# A minibinder against a Methylobacterium histidine kinase

The target is a histidine kinase from Methylobacterium.

Target sequence: MLSARVIRSGLSLSREDSRQPVQASHAQVLRLLEELAQIGLWSFDVRSGAFTISDGIARLTGLSPQTTRMDALRDLVHPEDGEVFEEVAAALRTGIPVDRGFRIVRLDRTVRWVEFKGNVVLGPDACPVRADGILLDVTGRHETTQAVLRNQARYEGLVQAIAAVVWLMTPDGVRRPSPSWCALTGQTPEEWHAGGWVSAIHPDDRQRAAQAWATAFGRSEPYEANYRLRRADGNYRWVSSRAVPVRNPDRSVREWIGLVIDMTSTASVMTQPDDVALTDVSGALIRSARAMLNWSIPDLAAAAEVSGSSIKRFEESGGAALRPRTRAAIRQALEAAGITFVARLSGEVGLVHRPSATRSAPPAGV

Starting binder: MSEDDEDEDEDKEFIRAFIQLLLSFLEYLEDKAEKVIKSYEEDGDMSEEEFEEFLKNFDRLYDDIEEAIEEFLKMLS

A model of the two together, with the target as the first chain:
């Protein structure tokens, strides 16, 4: 869009030199500016009904570049947009600024999207006397936006049975609106746009999920993460999140498409011991694990090669009170001793102890 | 290539991306199912009722994903 400063600069230059040869008239300069900016200029005389259009509007519409009437433009308006145009015409007569989009149908039957923008000039008696404005051809921008919206809606419908969320992102990281994300999490569209997805992830899963995304995005490679997502009701549920880049023919990234699948709606498929973080394990549960092994606090500390005070702190305050390396060491020691932590569908964490000496027999006769 | 052909090719790249996502999820589900089946057979940690529920839910989700892939494949033809 051209600024008023650029237009004023062109007009100012022509006033200062009455004797130099003129290489271009004001009309030629305006025509060039209209072509470069793909805009047309118009003026409407309220009392006479005269509608003056520039060469830019004449080229876009096929109308005469001389004085014409508002009815001539009305006749070009797409039949479905007649009411929008009548609102524009009414606003001009009543002194209301206009900024509306509608379609015109050119004489060759091609359709163009235009934005009609203008201000009304009031006379000394505060009655409208003239309106001045621009007409922009926004067909290319409009078609690009509609293609993106159409693709999102079409694909969401096809995967609705399996995906809680479908989302799109530009190659430079701008998130498109995602009503499905907002419905699932309770976040507003503004929170989603600003990158609020991280805050909806369980605190213990955030860094892992964010790091996986940063790596995938930075390398333009497929993204995968499984994490606990806070839903609108405040409860955390396991989801599987995957995304891939969509590429142009030259292999540059055109956009990103992602799916978030809520695995709790598919029951026990997502239940895995490896998905449970010790930050979700209560101190009481760690004490139960020790009791199953018949271990003292010093026994667990020795097995994990951590201090006894670290074990006491875990039991008193939960796994989040410990450093990540300390948690990993404790987990490793307990798993080596046969303890596995399991996420249930309810979101509860349990434990399983597998005795080393006794093998569970397969059912007889099966 | 006309402009219409370029738009159609771009739409098909979108569809291929969805198929890629769904196939990657099928792979994940197959890996999970393998682990659950092995755990049930070797360890006995899961009740027969829990295992049967897992198989039912796995089959339903897997079939839903396959059906979605088939619909996307029709859009490429």
């Amino acid at each position: 869009m051209l600024s008023a400063r650029v237009i004023r600069s062109g007009l100012s230059l022509s006033r200062e030199d009455s004797r130099q040869p003129v290489q271009a008239s004001h009309a030629q300069v305006l025509r060039l500016l209209e072509e470069l900016a793909q805009i047309g200029l118009w003026s409407f005389d309220v009392r006479s009904g005269a509608f003056t259009i520039s060469d830019g509007i004449a080229r876009l519409t096929g109308l005469s570049p001389q004085t014409t009437r508002m009815d001539a433009l009305r006749d070009l308006v797409h039949p479905e947009d007649g009411e929008v145009f009548e609102e524009v015409a009414a606003a001009l007569r009543t002194g209301i600024p206009v900024d509306r989009g509608f379609r015109i149908v050119r004489l060759d039957r091609t359709v163009r999207w235009v934005e009609f923008k203008g201000n009304v000039v009031l006379g000394p008696d505060a009655c409208p006397v003239r309106a001045d404005g621009i007409l922009l051809d926004v067909t290319g921008r409009h078609e690009t936006t509609q293609a993106v919206l159409r693709n999102q809606a079409r694909y969401e419908g096809l995967v609705q049975a399996i995906a809680a969320v479908v989302w799109l992102m530009t190659p430079d990281g701008v998130r498109r609106p995602s009503p499905s994300w907002c419905a699932l999490t309770g976040q507003t569209p503004e929170e989603w746009h600003a990158g609020g997805w991280v805050s909806a992830i369980h605190p213990d899963d955030r860094q892992r999920a964010a790091q996986a995304w940063a790596t995938a995005f930075g390398r333009s490679e497929p993204y995968e993460a499984n994490y606990r997502l806070r839903r609108a009701d405040g409860n955390y549920r396991w989801v599987s999140s995957r995304a891939v880049p969509v590429r142009n023919p030259d292999r540059s990234v055109r956009e990103w498409i992602g799916l978030v699948i809520d695995m709790t709606s598919t029951a026990s498929v997502m239940t895995q011991p490896d998905d449970v973080a010790l930050t979700d394990v209560s101190g009481a549960l760690i004490r139960s694990a020790r009791a199953m092994l018949n271990w003292s606090i010093p026994d667990l500390a020795a097995a994990a090669e951590v201090s006894g005070s670290s074990i006491k702190r875990f039991e008193e305050s939960g796994g989040a009170a410990l450093r990540p390396r300390t948690r990993a060491a404790i987990r490793q020691a307990l798993e080596a001793a046969g303890i596995t932590f399991v996420a249930r569908l309810s979101g509860e964490v349990g434990l399983v102890h597998r005795p080393s000496a006794t093998r569970s027999a397969p059912p007889a006769g099966v | 290539m006309s402009e219409d052909d370029e738009d159609e090719d771009e739409d098909k790249e979108f569809i291929r991306a969805f198929i890629q996502l769904l196939l990657s999820f099928l792979e994940y589900l197959e890996d999970k199912a393998e682990k659950v089946i092995k755990s049930y057979e070797e360890d006995g940690d899961m009740s027969e009722e829990e295992f049967e529920e897992f198989l039912k839910n796995f089959d339903r989700l897997y079939d839903d994903i396959e059906e979605a892939i088939e619909e996307f494949l029709k859009m490429l033809s």

Nothing here has been measured: every structure and every change in binding is a model's prediction.

## Along the two binder helices

For the first mutant, p.Glu13Lys, p.Phe25Leu, p.Asn57Asp and p.Asp64Arg, we would expect weaker binding than for the starting binder. Originally, binder Phe25 rests on target Ser240, Arg242 and Ile261, and binder Asp64 on target Ile162. The mutant cannot be placed reliably, so its contacts offer no explanation. The starting binder remains the working design.

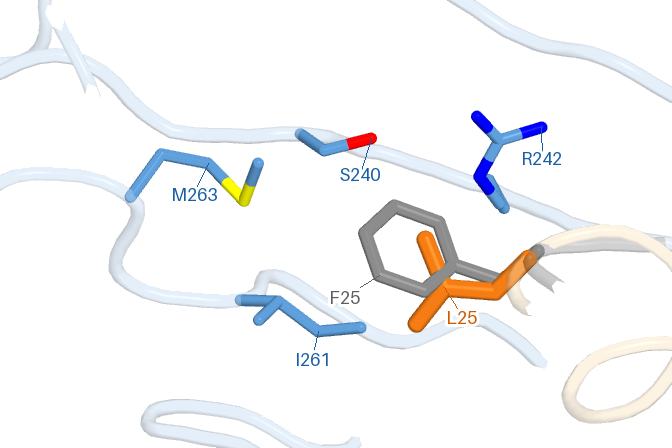
The p.Phe25Leu swap, with the old side chain gray, the new one orange, and target Ser240, Arg242, Ile261 and Met263 blue. Each close-up shows one of several predicted models, with close polar atoms joined by dashes; some don't hold up in repeat predictions, and the text doesn't count them.

The mutant with p.Glu10Tyr, p.Phe54Tyr and p.Phe72Val is predicted to bind more tightly, and becomes the working design. Binder Glu10 offers only a backbone hydrogen bond to target Arg254; in the shifted pose, tyrosine lies against that residue and hydrogen-bonds to neighboring Glu255. Binder Tyr54 meets target Thr266. These contacts may outweigh the hydrophobic packing lost at binder position 72.

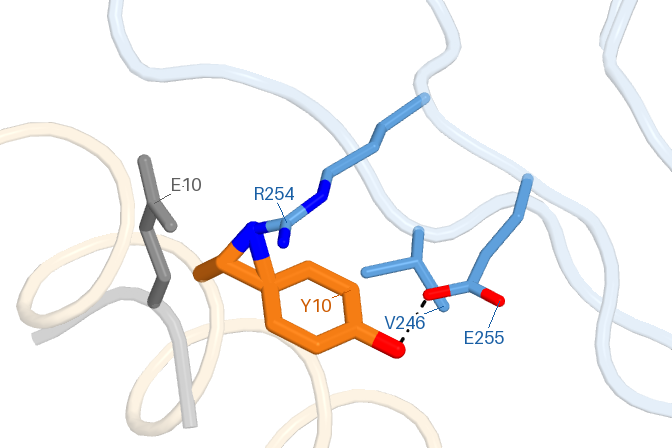
The p.Glu10Tyr swap beside target Val246, Arg254 and Glu255, with the old binder overlaid on the new pose.

Against the working design, p.Lys35Met with p.Phe58Ile is computed to be better, and both swaps are kept. Neither old side chain engages the target steadily. The binder repositions, setting its Met35 on target Thr271 and its Ile58 on target Thr266, and this added packing plausibly helps.

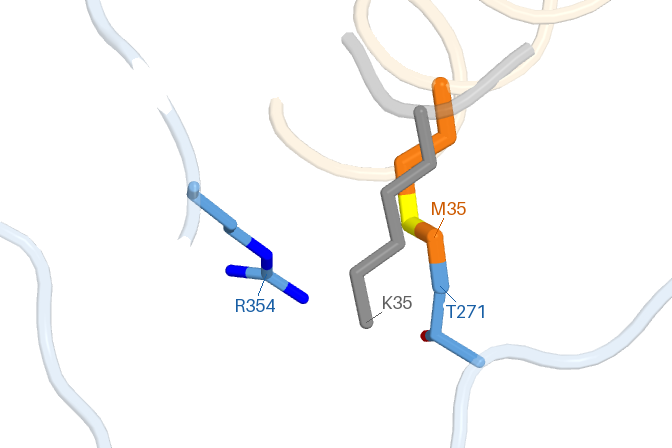
The p.Lys35Met swap near target Thr271 and Arg354, with the old binder overlaid on the new pose.

## The face of the target's sheet

Predicted affinity for the mutant with p.Asp7Glu, p.Asp11Glu, p.Phe25Asn and p.Val72Phe goes up, and all four swaps carry forward. Binder Asn25 hydrogen-bonds to target Ser240, giving that hydroxyl a polar partner. The binder's longer Glu7 and Glu11 form salt bridges with target Arg254 and Arg154, respectively, and its restored Phe72 covers target Tyr155, Leu158 and Val159. Any of these could contribute.

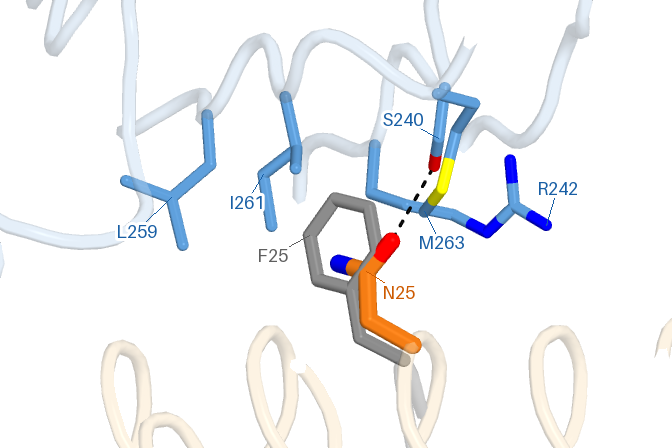
The p.Phe25Asn swap among target Ser240, Arg242, Leu259 and Ile261.

Under p.Phe14Leu, p.Tyr28Asn, p.Asn57Gln and p.Ala68Ser, the interface is predicted to become far weaker. Binder Leu14 loses the phenyl ring's reach to target Leu168, Val246 and Glu255, while binder Asn28 only grazes the surface that tyrosine covers. Shrinking both aromatics probably costs more than binder Ser68 recovers by hydrogen-bonding to the backbone of target Leu158.

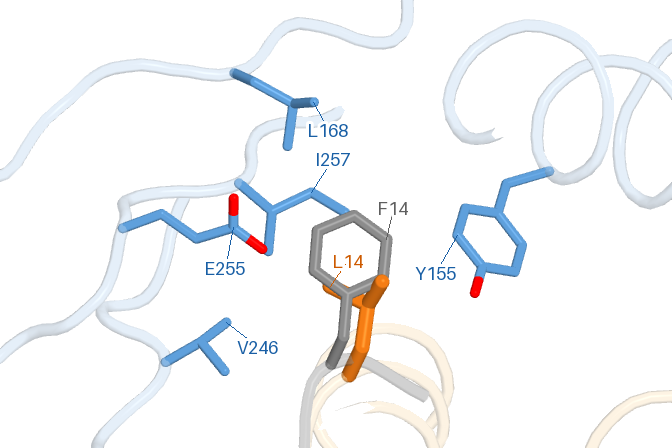
The p.Phe14Leu swap facing target Tyr155, Leu168, Val246 and Ile257.

Per the model, binding after p.Leu21Ala, p.Ser24Val and p.Glu50Phe moves sharply downward. In the working design, binder Leu21 nestles among target strand residues including Val244, Ile257 and Leu259, and binder Ser24 hydrogen-bonds to target Glu224 and Arg242. No dependable pose emerges, but alanine would presumably leave a cavity, and valine has no hydroxyl for those bonds.

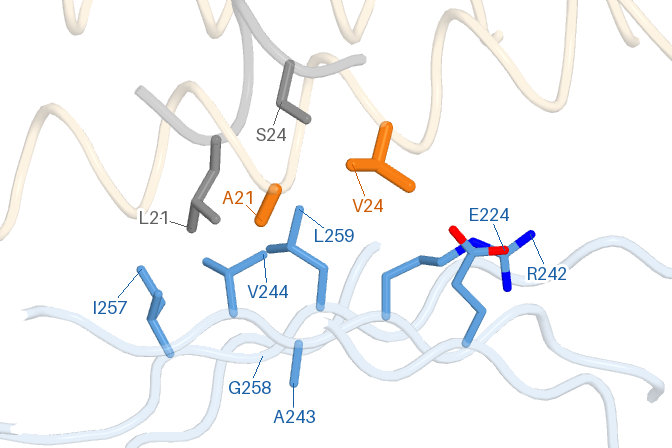
The p.Leu21Ala and p.Ser24Val swaps with target Glu224, Arg242, Val244, Ile257 and Leu259.

For p.Phe14Met, p.Phe18Leu, p.Leu21Ile and p.Lys32Phe together, we would expect stronger binding, and this mutant becomes the working design. The pose adjusts, with binder Met14, Leu18 and Ile21 still covering the hydrophobic patch around target Ile257. Binder position 32 leaves target Thr266 for Trp238 and Met263, natural partners for a phenyl ring. The gain may come from that ring, the repacked patch or both.

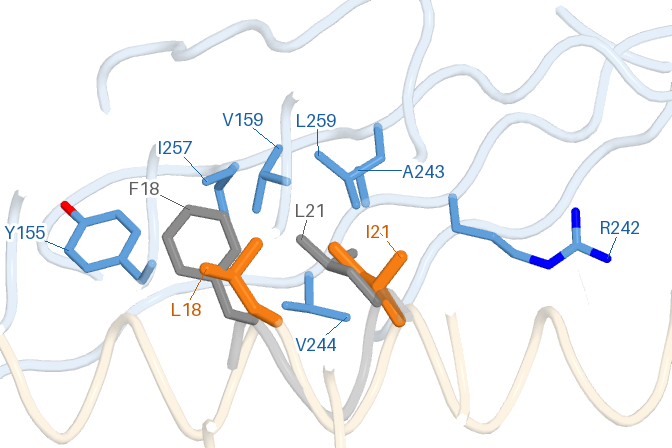
The p.Leu21Ile and p.Phe18Leu swaps against target Tyr155, Val244, Ile257 and Leu259, with the old binder overlaid on the new pose.

## Where the sheet meets the target's Met263 loop

The mutant with p.Tyr28Met, p.Phe32Leu, p.Tyr54Phe and p.Met75Ser is predicted to bind less tightly than the working design. Binder Met28 keeps target Met263 but loses Asn226 and Ser240, and binder Leu32 no longer reaches target Trp238. New packing farther along the target chain, around Val269, apparently fails to compensate.

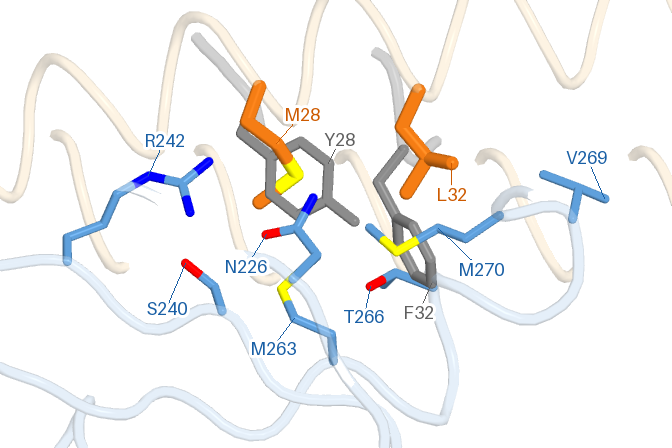
The p.Tyr28Met and p.Phe32Leu swaps near target Asn226, Ser240, Met263, Thr266 and Met270.

Set against the working design, the combination of p.Glu7Asp, p.Ile21Leu, p.Met35Glu and p.Tyr54Phe is computed to be worse. Binder Leu21 touches the same residues as isoleucine, so the clearer change is at the loop. Binder Phe54 loses tyrosine's contact with target Thr264, and binder Asn57 loses its hydrogen bonds to the backbone of target Met263 and Ser265. A looser hold there may be responsible.

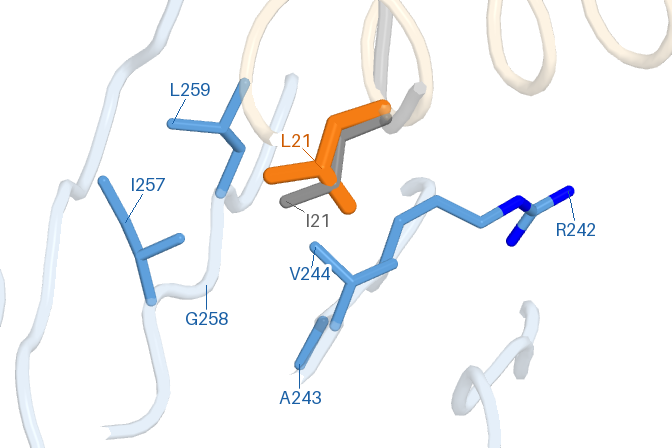
The p.Ile21Leu swap over target Arg242, Val244, Ile257 and Leu259.

Predicted affinity goes down with p.Asn25Thr, p.Tyr28Leu, p.Asp31Glu and p.Glu67Asp. Binder Thr25 misses the hydrogen bond to target Ser240, and binder Leu28 retains only target Met263. The binder's Phe32 also slips off target Trp238. Since binder positions 31 and 67 make no lasting contact, the first two swaps are the likelier causes.

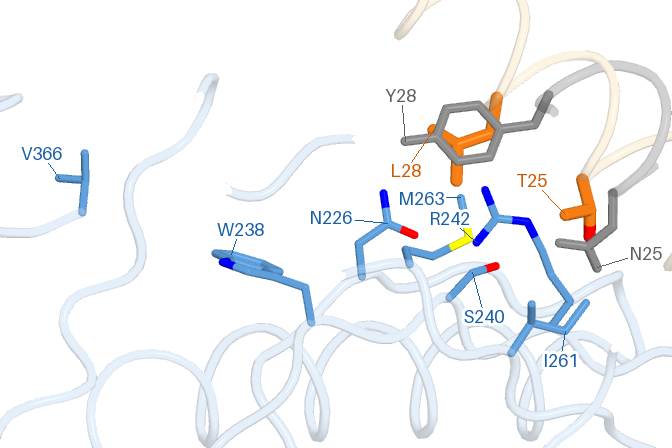
The p.Tyr28Leu and p.Asn25Thr swaps beside target Asn226, Trp238, Ser240, Ile261 and Met263.

With p.Asn25Phe, p.Tyr28Leu, p.Glu34Asn and p.Glu53Lys, the modelled interface becomes weaker. Binder Phe25 covers more of the sheet, but its ring cannot replace the hydrogen bond to target Ser240, and binder Leu28 makes only glancing contact. Binder Ser24 also loses its bond to target Glu224, and binder Phe32 leaves target Trp238. Extra hydrophobic surface seems a poor trade on this partly polar stretch.

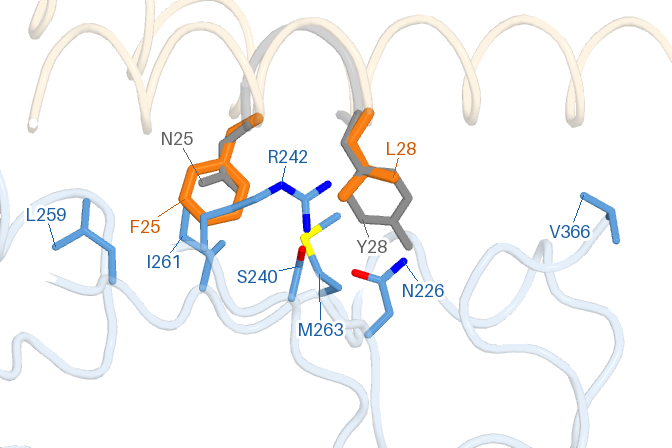
The p.Asn25Phe and p.Tyr28Leu swaps facing target Asn226, Ser240, Arg242 and Ile261.

## Around the target's helix and neighboring strands

According to the model, binding after p.Met14Leu, p.Ile15Phe, p.Asp63Ala and p.Phe72Trp moves downward. Binder Phe15 gains packing against target Tyr155, but binder Trp72 loses it, and binder Leu14 falls short of target Val246. Both mutants carrying Leu14 lose that valine contact, which suggests that reach matters at this position.

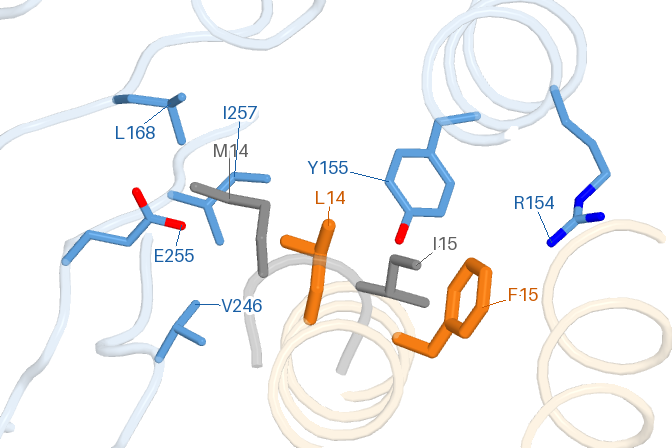
The p.Met14Leu and p.Ile15Phe swaps around target Tyr155, Val246 and Ile257.

For the mutant with p.Tyr10Phe, p.Leu18Glu, p.Glu50Lys and p.Asp64Asn, we would expect much weaker binding. Its placement is uncertain, so only the old contacts offer guidance. Binder Leu18 sits among target Tyr155, Val159, Ile257 and Leu259, where burying a carboxylate would probably be costly. Binder Phe10 also lacks the hydroxyl that tyrosine can offer target Glu255.

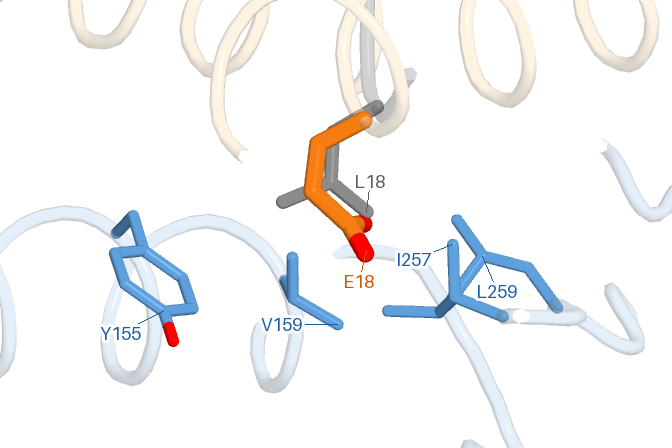
The p.Leu18Glu swap amid target Tyr155, Val159, Ile257 and Leu259, with the mutant overlaid on the working design's pose.

Compared with the working design, the mutant with p.Glu11Arg, p.Leu29Gln, p.Leu61Phe and p.Met75Arg is computed to be far worse. The model cannot settle on a pose. Binder Met75 lies against target Arg154, which might repel an arginine. Binder Leu29 and Leu61 both touch target Met263, where added polarity or bulk could spoil the fit.

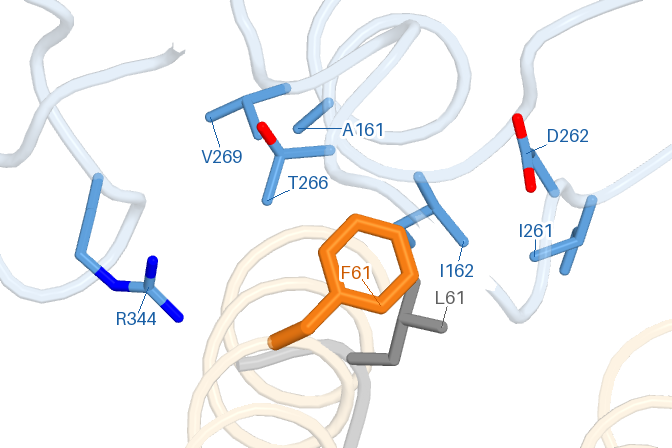
The p.Leu61Phe swap near target Ala161, Ile162 and Ile261, with the mutant overlaid on the working design's pose.

Predicted affinity falls steeply with p.Tyr10Glu, p.Glu11Asp, p.Met14Phe and p.Ile21Val. Binder Glu10 forms a salt bridge with target Arg254 but gives up tyrosine's packing, and binder Asp11 loses a hydrogen bond to the backbone of target Gln152. Binder Val21 no longer reaches target Ile257. These shorter side chains are likelier causes than binder Phe14, which earlier working designs accommodate.

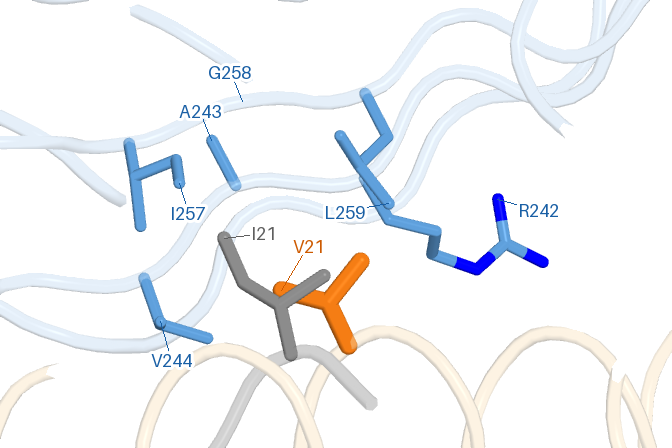
The p.Ile21Val swap above target Arg242, Val244, Ile257 and Leu259.

Under p.Asp4Glu and p.Ser39Leu, the predicted interface stays about as strong, and neither swap is kept. Binder Glu4 gains a salt bridge with target Arg141, binder Leu39 finds no steady partner, and binder Asn57 loses its hydrogen bond to target Ser265. Gain and loss may cancel, or a salt bridge at the rim may simply be worth little.

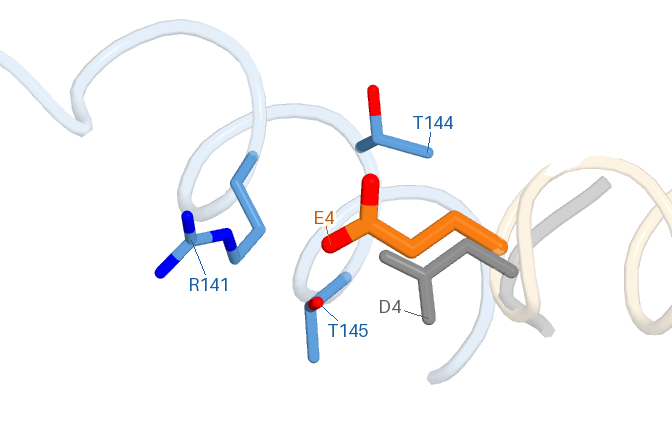
The p.Asp4Glu swap next to target Arg141, Thr144 and Thr145.

## The whole interface

The best design overall is the one completed by p.Phe14Met, p.Phe18Leu, p.Leu21Ile and p.Lys32Phe. It also carries p.Asp7Glu, p.Glu10Tyr, p.Asp11Glu, p.Phe25Asn, p.Lys35Met, p.Phe54Tyr and p.Phe58Ile. It is predicted to bind far better than the starting binder, through a confidently modelled interface.

Final binder: MSEDDEEEDYEKEMIRALIQILLSNLEYLEDFAEMVIKSYEEDGDMSEEEFEEYLKNIDRLYDDIEEAIEEFLKMLS

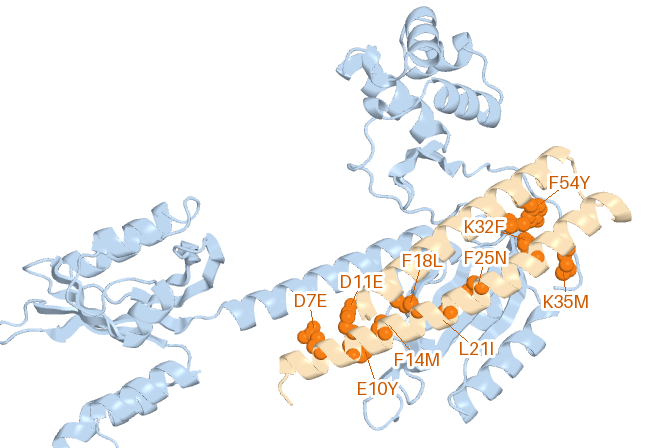
The final complex, with the target pale blue, the binder pale orange and side chains that differ from the start as orange spheres.

Because the swaps come in groups, the preference at any one position is an inference. The predictions favor a hydrophobic center, with binder Met14, Leu18 and Ile21 around target Ile257, and binder Phe72 and Met75 on the target helix bearing Tyr155. Beside it they favor small polar side chains, binder Ser24 and Asn25, to hydrogen-bond to the sheet, and binder Asn57 to hold the backbone of the target's Met263 loop. Aromatics suit the flanks: binder Tyr10 at target Glu255, binder Tyr28 at target Asn226, and binder Phe32 at target Trp238.

On the binder, the predictions argue against shrinking position 21, placing a charge at 18, shortening the reach of 14, giving up the hydrogen bonds at 24 and 25, and removing the rings at 10, 28 and 32.